The target is a Type II toxin-antitoxin system RelE/ParE family toxin from Archaea.

Target sequence: MYKVVFTAKARKQLVELPRPVAKRIVEKVEELAMDPFSQDIKKLAGMAFYRLRVGDYRIIFDMKNDELLVLIIKVGHRKEIYK

Starting antibody Fv, numbered sequentially along each chain: VH: EVQLVESGGGLVQPGGSLRLSCAASGFTISDFFMNWVRQAPGKGLEWVGEILNTLFGSTTHYAESVKGRFTISRDDSKNSLYLQMNSLKTEDTAVYYCAREEAISLGLRSEDGNEFPWGQGTTVTVSS VL: DIVMTQTPLSLSVTPGQPASISCKSSQSLDVDNGRSALNWVLQKPGQSPQRLIYEVSKRDSGVPDRFSGSGSGTDFTLKISRVEAEDVGVYYCMQDFYKLTFGQGTKLEIK

Folding the sequences together gives this model.
């Protein structure tokens, strides 16, 4: 099971989301930490990061396998997250 | 059993200060969003403010009517929530409740966090 | 802030008869998959508030099935199919989309 760390940016973004969405994102992040390879993840082209889909929302993260660490970089609506 | 118990209410003059406490048992308070809600005599429920869980940085938000005068804090070692009320006005006279929202925390099961418990309330009277 | 408006503000009902309470929000409470961040809270005389219904229509534990909720977007309804004496109190709609805000309350009394 991976440890999960949210960046300050990701934490601030969570606070600004509708509460039911934020709750669902945290639940999906927990599932990601238990088994990343069973989740709907994709490595982003031209970047060192992955994304996890949660409805219309996206979670951008880095995975550090040697530390068993999932670093949540940012979260947000799919229309806004890549800006 | 999940339980919330408020204390610290009383009679205070306008311009005074008072600190309310909410002792939590049966759950870890820092895993949940916690709220203060008040009810003036003969009136409806009014949200006062919140403190988010540790995952959300323990961020606080306040109703406009109390912003700058009230401060919410949490002491995780005592599993307790506080409401510091300064510059009290007569319109702050109310029964004050603490309430726990549904959980958002890594490792917390959805069933365990699905309840929305309220305390019994503590009465604050602001009067000359 | 999201403003919640209830109608009626007072109901007087003969035991065994139905009751209906309307709640309107100043903005959509819809999330995804047809879910909305709308709850119903009851405060019985001399008691603390208690949540009855969450996510529009889901009853909390111990809440009788005569209580039902419906609605989406900005319009929501609580129905009691057969009012009983123990149902007296003040009913509030409450949104948890952002922060918490409450309707004005609907006082339910028995004729």

All structures and binding changes here are computational predictions, not measurements.

## Heavy-chain S105L

The heavy-chain S105L variant is predicted to bind more loosely than the starting design, which remains the current lead. Heavy-chain Ser105, in CDR-H3, has no lasting contact with the target, and leucine only grazes target Val26. The replacement probably adds hydrophobic surface without finding anywhere to bury it.

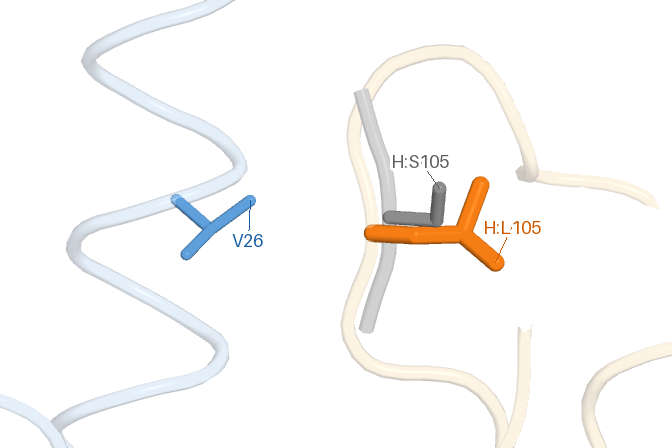
Heavy-chain S105L near target Val26, with the old side chain in gray, the new one in orange and the target in blue. Only one of the repeated predictions is pictured each time, with dashes for its possible hydrogen bonds; the text follows the consensus of the predictions, so the two can differ.

## Heavy-chain L52N

The model estimates that heavy-chain L52N diminishes binding, so it is dropped. Heavy-chain Leu52 in CDR-H2 rests against target Val15, whereas the polar asparagine hardly meets it. Heavy-chain Glu101 and light-chain Lys99 gain contacts with target Arg19, but hydrogen bonds to target Arg11 and Glu16 disappear, along with packing against target Leu17. Poorer cover for the valine may unsettle the wider fit.

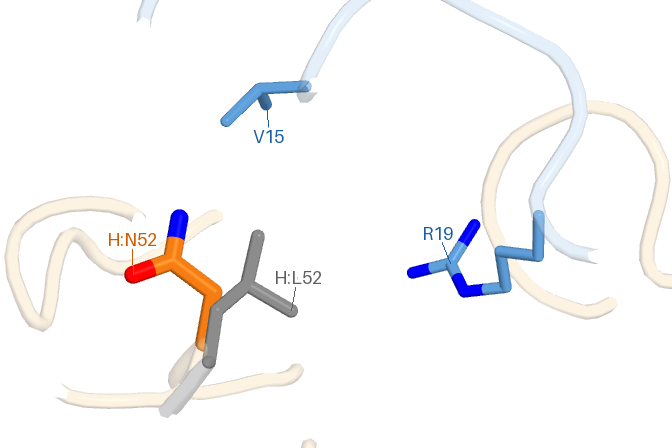
Heavy-chain L52N with target Val15 and Arg19.

## Heavy-chain L55Q

Against this target, heavy-chain L55Q is predicted to be a far worse binder than the current lead and is not kept. Heavy-chain Leu55 in CDR-H2 lies against target Phe6 and Val26, while its backbone hydrogen-bonds to target Arg11. The variant cannot be placed reliably on the target, so its contacts are unknown. Glutamine's polar amide is plausibly a poor match for this hydrophobic patch.

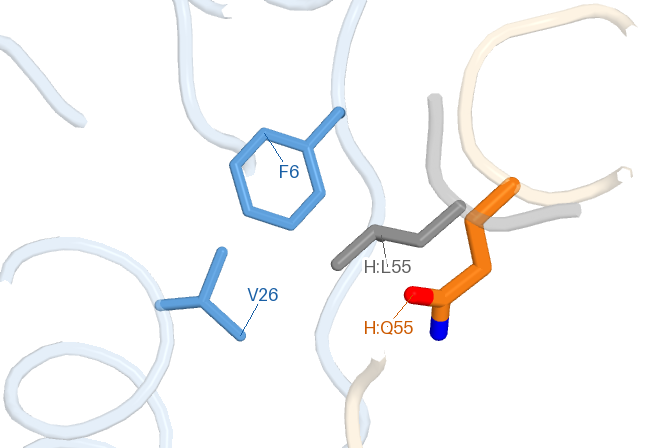
Heavy-chain L55Q with target Phe6 and Val26.

## Heavy-chain S105W + light-chain F97V

Heavy-chain S105W + light-chain F97V is expected to bind much more loosely than the current lead, and neither replacement is retained. Heavy-chain Ser105 has no stable partner, but light-chain Phe97 in CDR-L3 covers target Pro18 and forms a backbone-to-backbone hydrogen bond with target Arg19. The pair yields no trustworthy complex. Tryptophan might crowd CDR-H3, or the short, branched valine might leave the proline uncovered, but their effects cannot be separated.

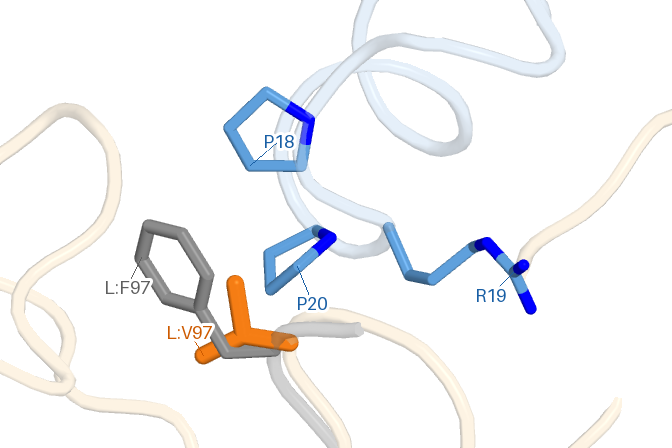
Light-chain F97V laid onto the earlier design's pose, with target Pro18, Arg19 and Pro20.

## Heavy-chain T59V + light-chain A37L

The model estimates that heavy-chain T59V + light-chain A37L sharply reduces binding, and the current lead stands. Heavy-chain Thr59 in CDR-H2 only brushes target Val15, while light-chain Ala37 in CDR-L1 sits against target Pro20. How the variant would dock is uncertain. Leucine may be too large for the space beside the proline, although losing the threonine hydroxyl could also matter.

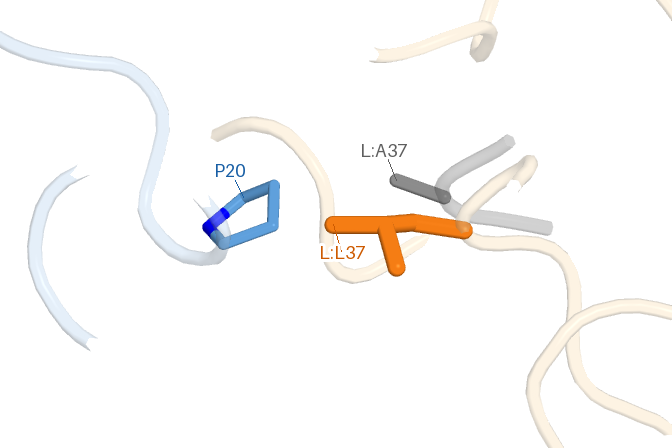
Light-chain A37L with target Pro20.

## Heavy-chain F56H + L106Y

Heavy-chain F56H + L106Y is predicted to make a far worse binder, so both replacements are discarded. Heavy-chain Phe56 in CDR-H2 spans target Leu14, Val15, Ala22 and Val26, and heavy-chain Leu106 in CDR-H3 lies against target Val4 and Glu30. No dependable arrangement emerges for the variant. Both replacements bring polar groups into largely nonpolar packing, a likely cost that cannot be assigned to either alone.

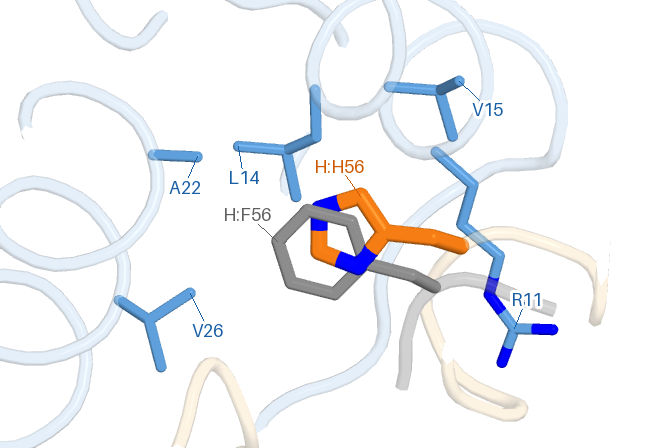
Heavy-chain F56H with target Arg11, Leu14, Val15, Ala22 and Val26.

## Heavy-chain I104W

With heavy-chain I104W, computed binding is looser than for the current lead, and isoleucine stays. Heavy-chain Ile104 in CDR-H3 contacts target Lys23 and Val26. Tryptophan keeps the lysine contact but meets target Ala22 in place of the valine. The broad, rigid ring seems to fit this helical surface less well than a compact aliphatic side chain.

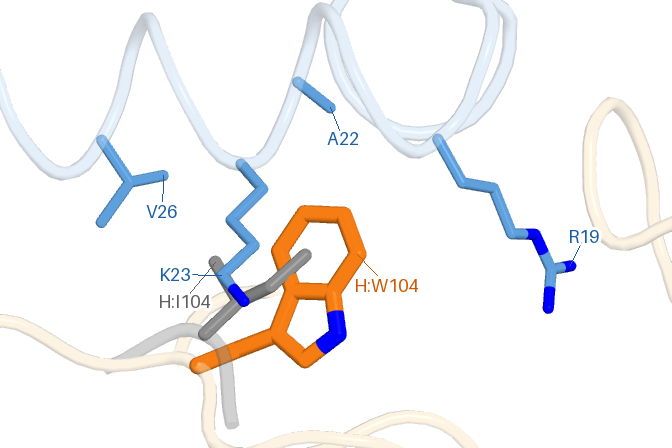
Heavy-chain I104W with target Arg19, Ala22, Lys23 and Val26.

## Heavy-chain E102D

By the model's estimate, heavy-chain E102D weakens binding, and it is not adopted. Heavy-chain Glu102 in CDR-H3 forms a salt bridge with target Lys23, whereas aspartate makes no persistent target contact. The charge is the same but the side chain is one methylene shorter, which suggests that reach is what matters.

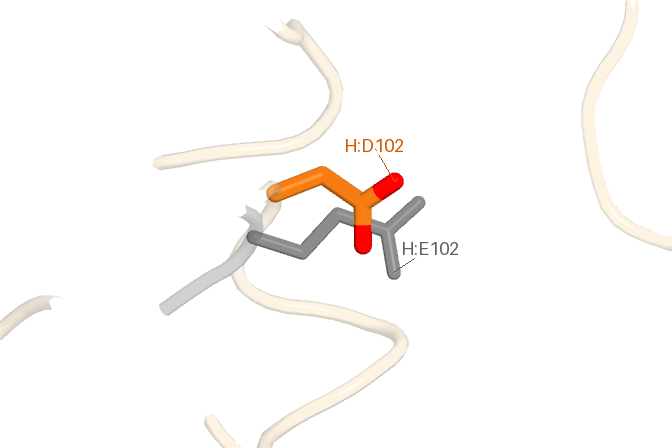
Heavy-chain E102D, with the old binder laid onto the new pose and no target residue close enough to draw.

## Light-chain Y98L

The light-chain Y98L variant is a worse predicted binder than the current lead and is set aside. Light-chain Tyr98 in CDR-L3 lies over target Leu17 and Pro18 and hydrogen-bonds to the backbone of target Glu16. Leucine merely skims these residues, and the backbone bond from heavy-chain Leu55 to target Arg11 also goes. This stretch, where a helix gives way to a loop, appears to favor a broad aromatic surface.

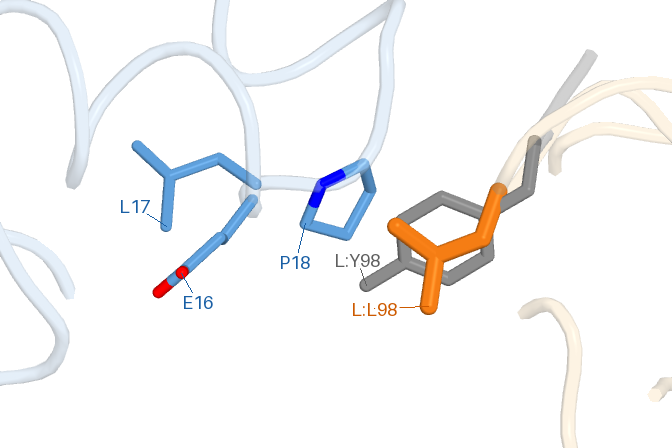
Light-chain Y98L with target Glu16, Leu17 and Pro18.

## Heavy-chain F33E

Heavy-chain F33E is predicted to bind far more loosely than the current lead and goes no further. Heavy-chain Phe33 in CDR-H1 rests against target Arg19. Glutamate could in principle pair with that arginine, but the variant has no reliable modelled complex to inspect. It may suffer from losing the flat ring and from adding another acid near heavy-chain Glu50, which already forms a salt bridge with the same arginine.

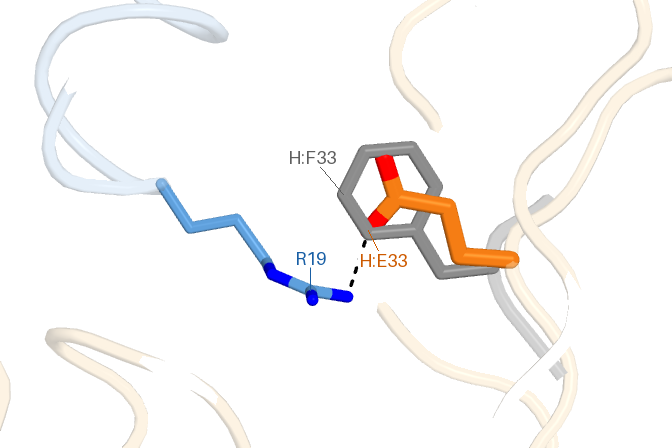
Heavy-chain F33E with target Arg19.

## Light-chain F97L

The model estimates that light-chain F97L leaves binding about unchanged, and the current lead stays in place. Leucine preserves both the packing against target Pro18 and the backbone bond to target Arg19, so a ring seems optional here. Neighboring light-chain Tyr98 loses its hydrogen bond to target Glu16 at no evident cost, suggesting that the tyrosine's packing matters more than that bond.

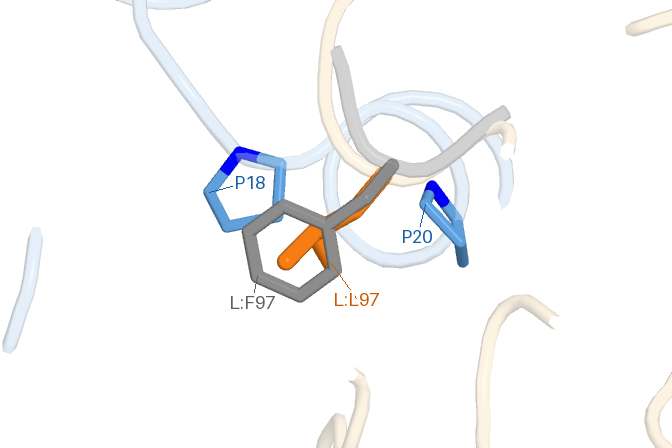
Light-chain F97L with target Pro18 and Pro20.

## Heavy-chain G57L

The heavy-chain G57L variant is predicted to be a far better binder and becomes the current lead. Heavy-chain Gly57 in CDR-H2 scarcely reaches target Arg11, whereas leucine lies against both target Arg11 and Lys12. Although these residues end in charges, their long hydrocarbon stems offer nonpolar surface, and covering it probably accounts for much of the gain.

Elsewhere, heavy-chain Thr59 now settles against target Val15. Light-chain Asp32 gains a hydrogen bond to the backbone of target Asp56, though this also brings two negative charges close together.

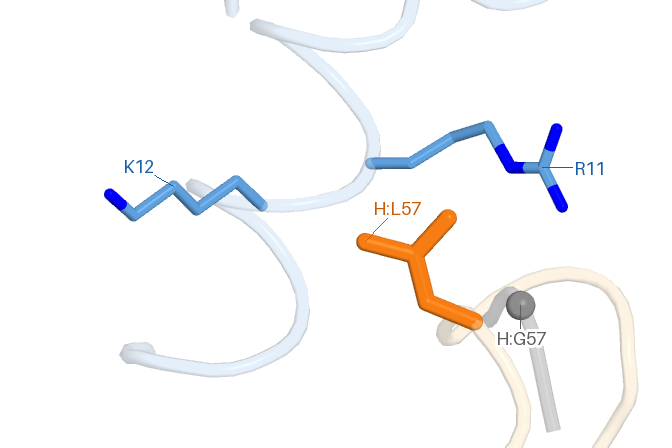
Heavy-chain G57L with target Arg11 and Lys12.

## Heavy-chain R109K

Heavy-chain R109K is expected to bind on par with the current lead and is not carried forward. Neither arginine nor lysine at this CDR-H3 position holds a lasting contact with the target, so a neutral result fits a swap that conserves charge. Light-chain Asp32 loses its packing against target Asp56 without an apparent penalty.

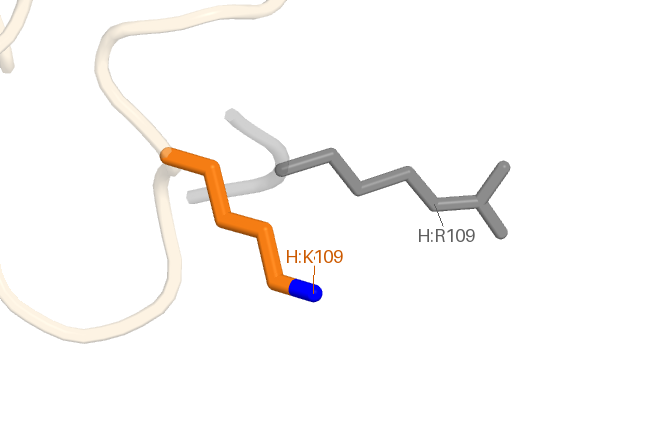
Heavy-chain R109K, with no target residue close enough to draw.

## Heavy-chain L55Y + light-chain Y98W

The model estimates that heavy-chain L55Y + light-chain Y98W greatly diminishes binding, so the pair is dropped. In the current lead, heavy-chain Leu55 contacts target Phe6, Leu14 and Val26, and its backbone bonds to target Arg11. Tyrosine packs against only the phenylalanine and arginine, and that bond is gone. Light-chain Trp98 still covers target Leu17 and Pro18, and exchanges the hydrogen bond to target Glu16 for packing.

Heavy-chain Thr54 also loses its backbone bond to target Arg11, heavy-chain Phe56 leaves target Ala22, and light-chain Asp32 leaves target Tyr57. The cluster of CDR-H2 losses hints that the larger tyrosine displaces that loop, but neither replacement is tested alone.

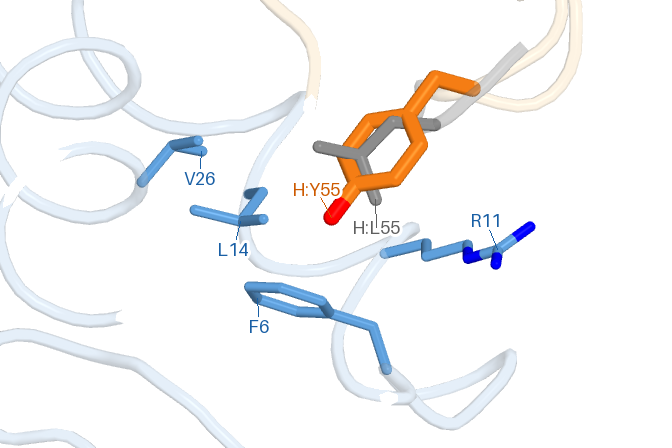
Heavy-chain L55Y with target Phe6, Arg11, Leu14 and Val26.

## Heavy-chain F33H + light-chain F97Y

Heavy-chain F33H + light-chain F97Y is a better predicted binder, and both replacements join heavy-chain G57L in the current lead. Heavy-chain His33 rests against target Arg19 as phenylalanine does, and light-chain Tyr97 keeps the packing against target Pro18 and the backbone bond to target Arg19. Light-chain Tyr98 loses its hydrogen bond to target Glu16.

These contacts do not explain the improvement, and neither replacement can be credited separately. Both retain a flat ring while adding polarity, which may suit the surroundings of a charged arginine.

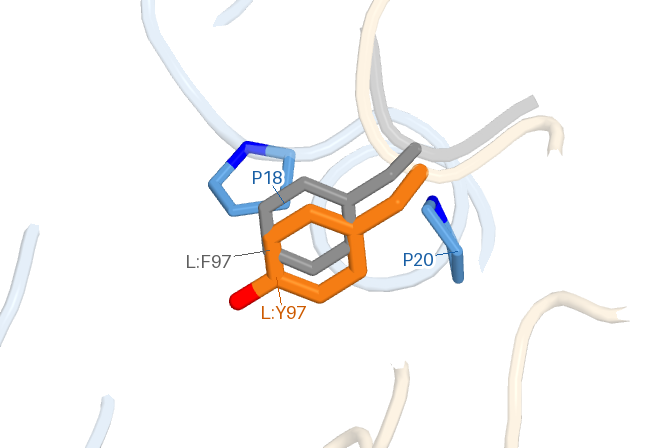
Light-chain F97Y with target Pro18 and Pro20.

## Heavy-chain L52W + R109Y

With heavy-chain L52W + R109Y, computed binding is much looser than for the current lead, which is retained. Heavy-chain Leu52 covers target Val15, while heavy-chain Arg109 now lightly brushes target Glu30 and Met34. The model cannot settle on a placement for the variant. Tryptophan may overfill the space by the valine, though tyrosine could also disturb CDR-H3.

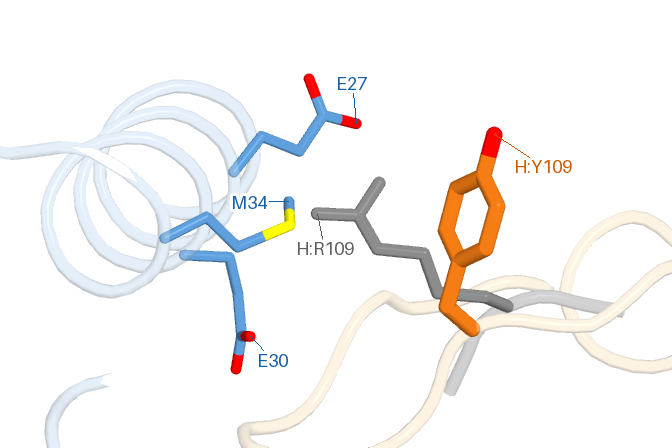
Heavy-chain R109Y with target Glu27, Glu30 and Met34.

## Heavy-chain E101Q + light-chain Y98W

By the model's estimate, heavy-chain E101Q + light-chain Y98W makes little difference to binding, and the current lead is unchanged. Heavy-chain Glu101 in CDR-H3 forms a salt bridge with target Arg19. Neutral glutamine hardly meets that arginine, and heavy-chain His33 loses its packing there too. Light-chain Trp98 keeps tyrosine's contacts with target Leu17 and Pro18 and extends to target Glu16.

The larger ring may offset the lost salt bridge, or both effects may be small. Tryptophan's acceptance here also suggests that heavy-chain L55Y is the more damaging half of the earlier pair.

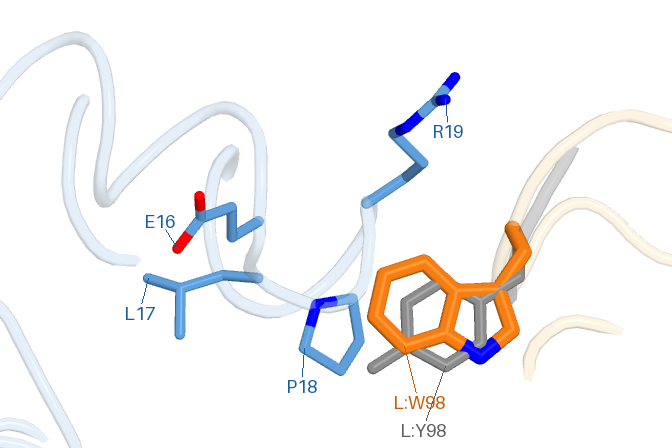
Light-chain Y98W with target Glu16, Leu17, Pro18 and Arg19.

## Heavy-chain E50I

The heavy-chain E50I variant is predicted to be a worse binder than the current lead and is not kept. Heavy-chain Glu50 in CDR-H2 forms a salt bridge with target Arg19, which isoleucine only grazes. The backbone of light-chain Lys99 picks up a hydrogen bond to the arginine, but this apparently cannot make up for the missing countercharge.

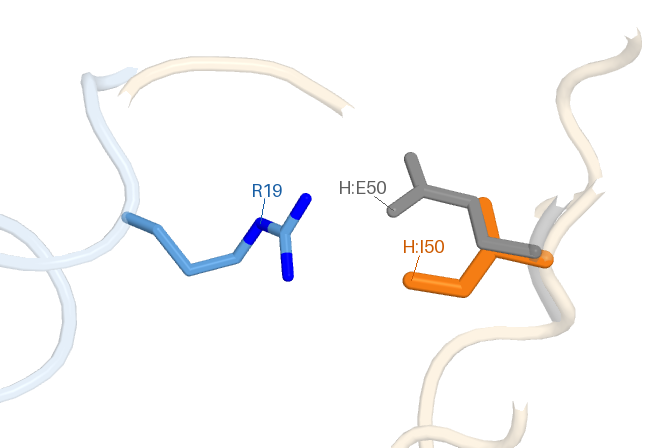
Heavy-chain E50I with target Arg19.

## The resulting design

The best design overall carries heavy-chain F33H + heavy-chain G57L + light-chain F97Y. It is predicted to bind far better than the starting design, and its interface is modelled with confidence.

Final sequence: VH: EVQLVESGGGLVQPGGSLRLSCAASGFTISDFHMNWVRQAPGKGLEWVGEILNTLFLSTTHYAESVKGRFTISRDDSKNSLYLQMNSLKTEDTAVYYCAREEAISLGLRSEDGNEFPWGQGTTVTVSS VL: DIVMTQTPLSLSVTPGQPASISCKSSQSLDVDNGRSALNWVLQKPGQSPQRLIYEVSKRDSGVPDRFSGSGSGTDFTLKISRVEAEDVGVYYCMQDYYKLTFGQGTKLEIK

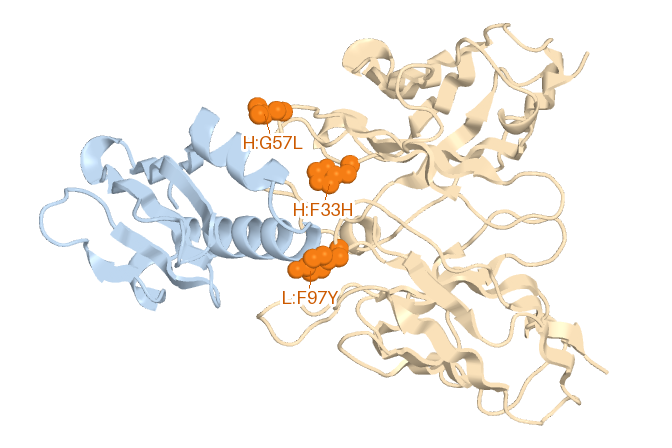
The whole final complex, with the target in pale blue, the binder in pale orange and the side chains that differ from the start as orange spheres.

## What this target wants from a binder

The predictions favor close-fitting hydrophobic cover for the target surface formed by Phe6, Leu14, Val15, Ala22 and Val26. Heavy-chain Leu52, Leu55, Phe56, Ile104 and Leu106 supply it. Extending that cover onto target Arg11 and Lys12 with heavy-chain Leu57 gives the largest predicted gain, and the only one traceable to a single replacement.

Around target Arg19 and Lys23, the model prefers acids with enough reach, namely heavy-chain Glu50 and Glu102, and a ring at heavy-chain position 33. The need for heavy-chain Glu101 is less clear. Over target Leu17 and Pro18, an aromatic side chain is favored at light-chain position 98, while light-chain position 97 accommodates phenylalanine, leucine or tyrosine with its backbone bond intact.

The predictions argue against polar amides at heavy-chain positions 52 and 55, an acid at 33, tryptophan at 104, leucine at 105, shortening heavy-chain Glu102 and removing the charge of heavy-chain Glu50. Added bulk at heavy-chain positions 52, 55 and 106 or light-chain position 37 also looks risky, although that evidence comes only from paired replacements.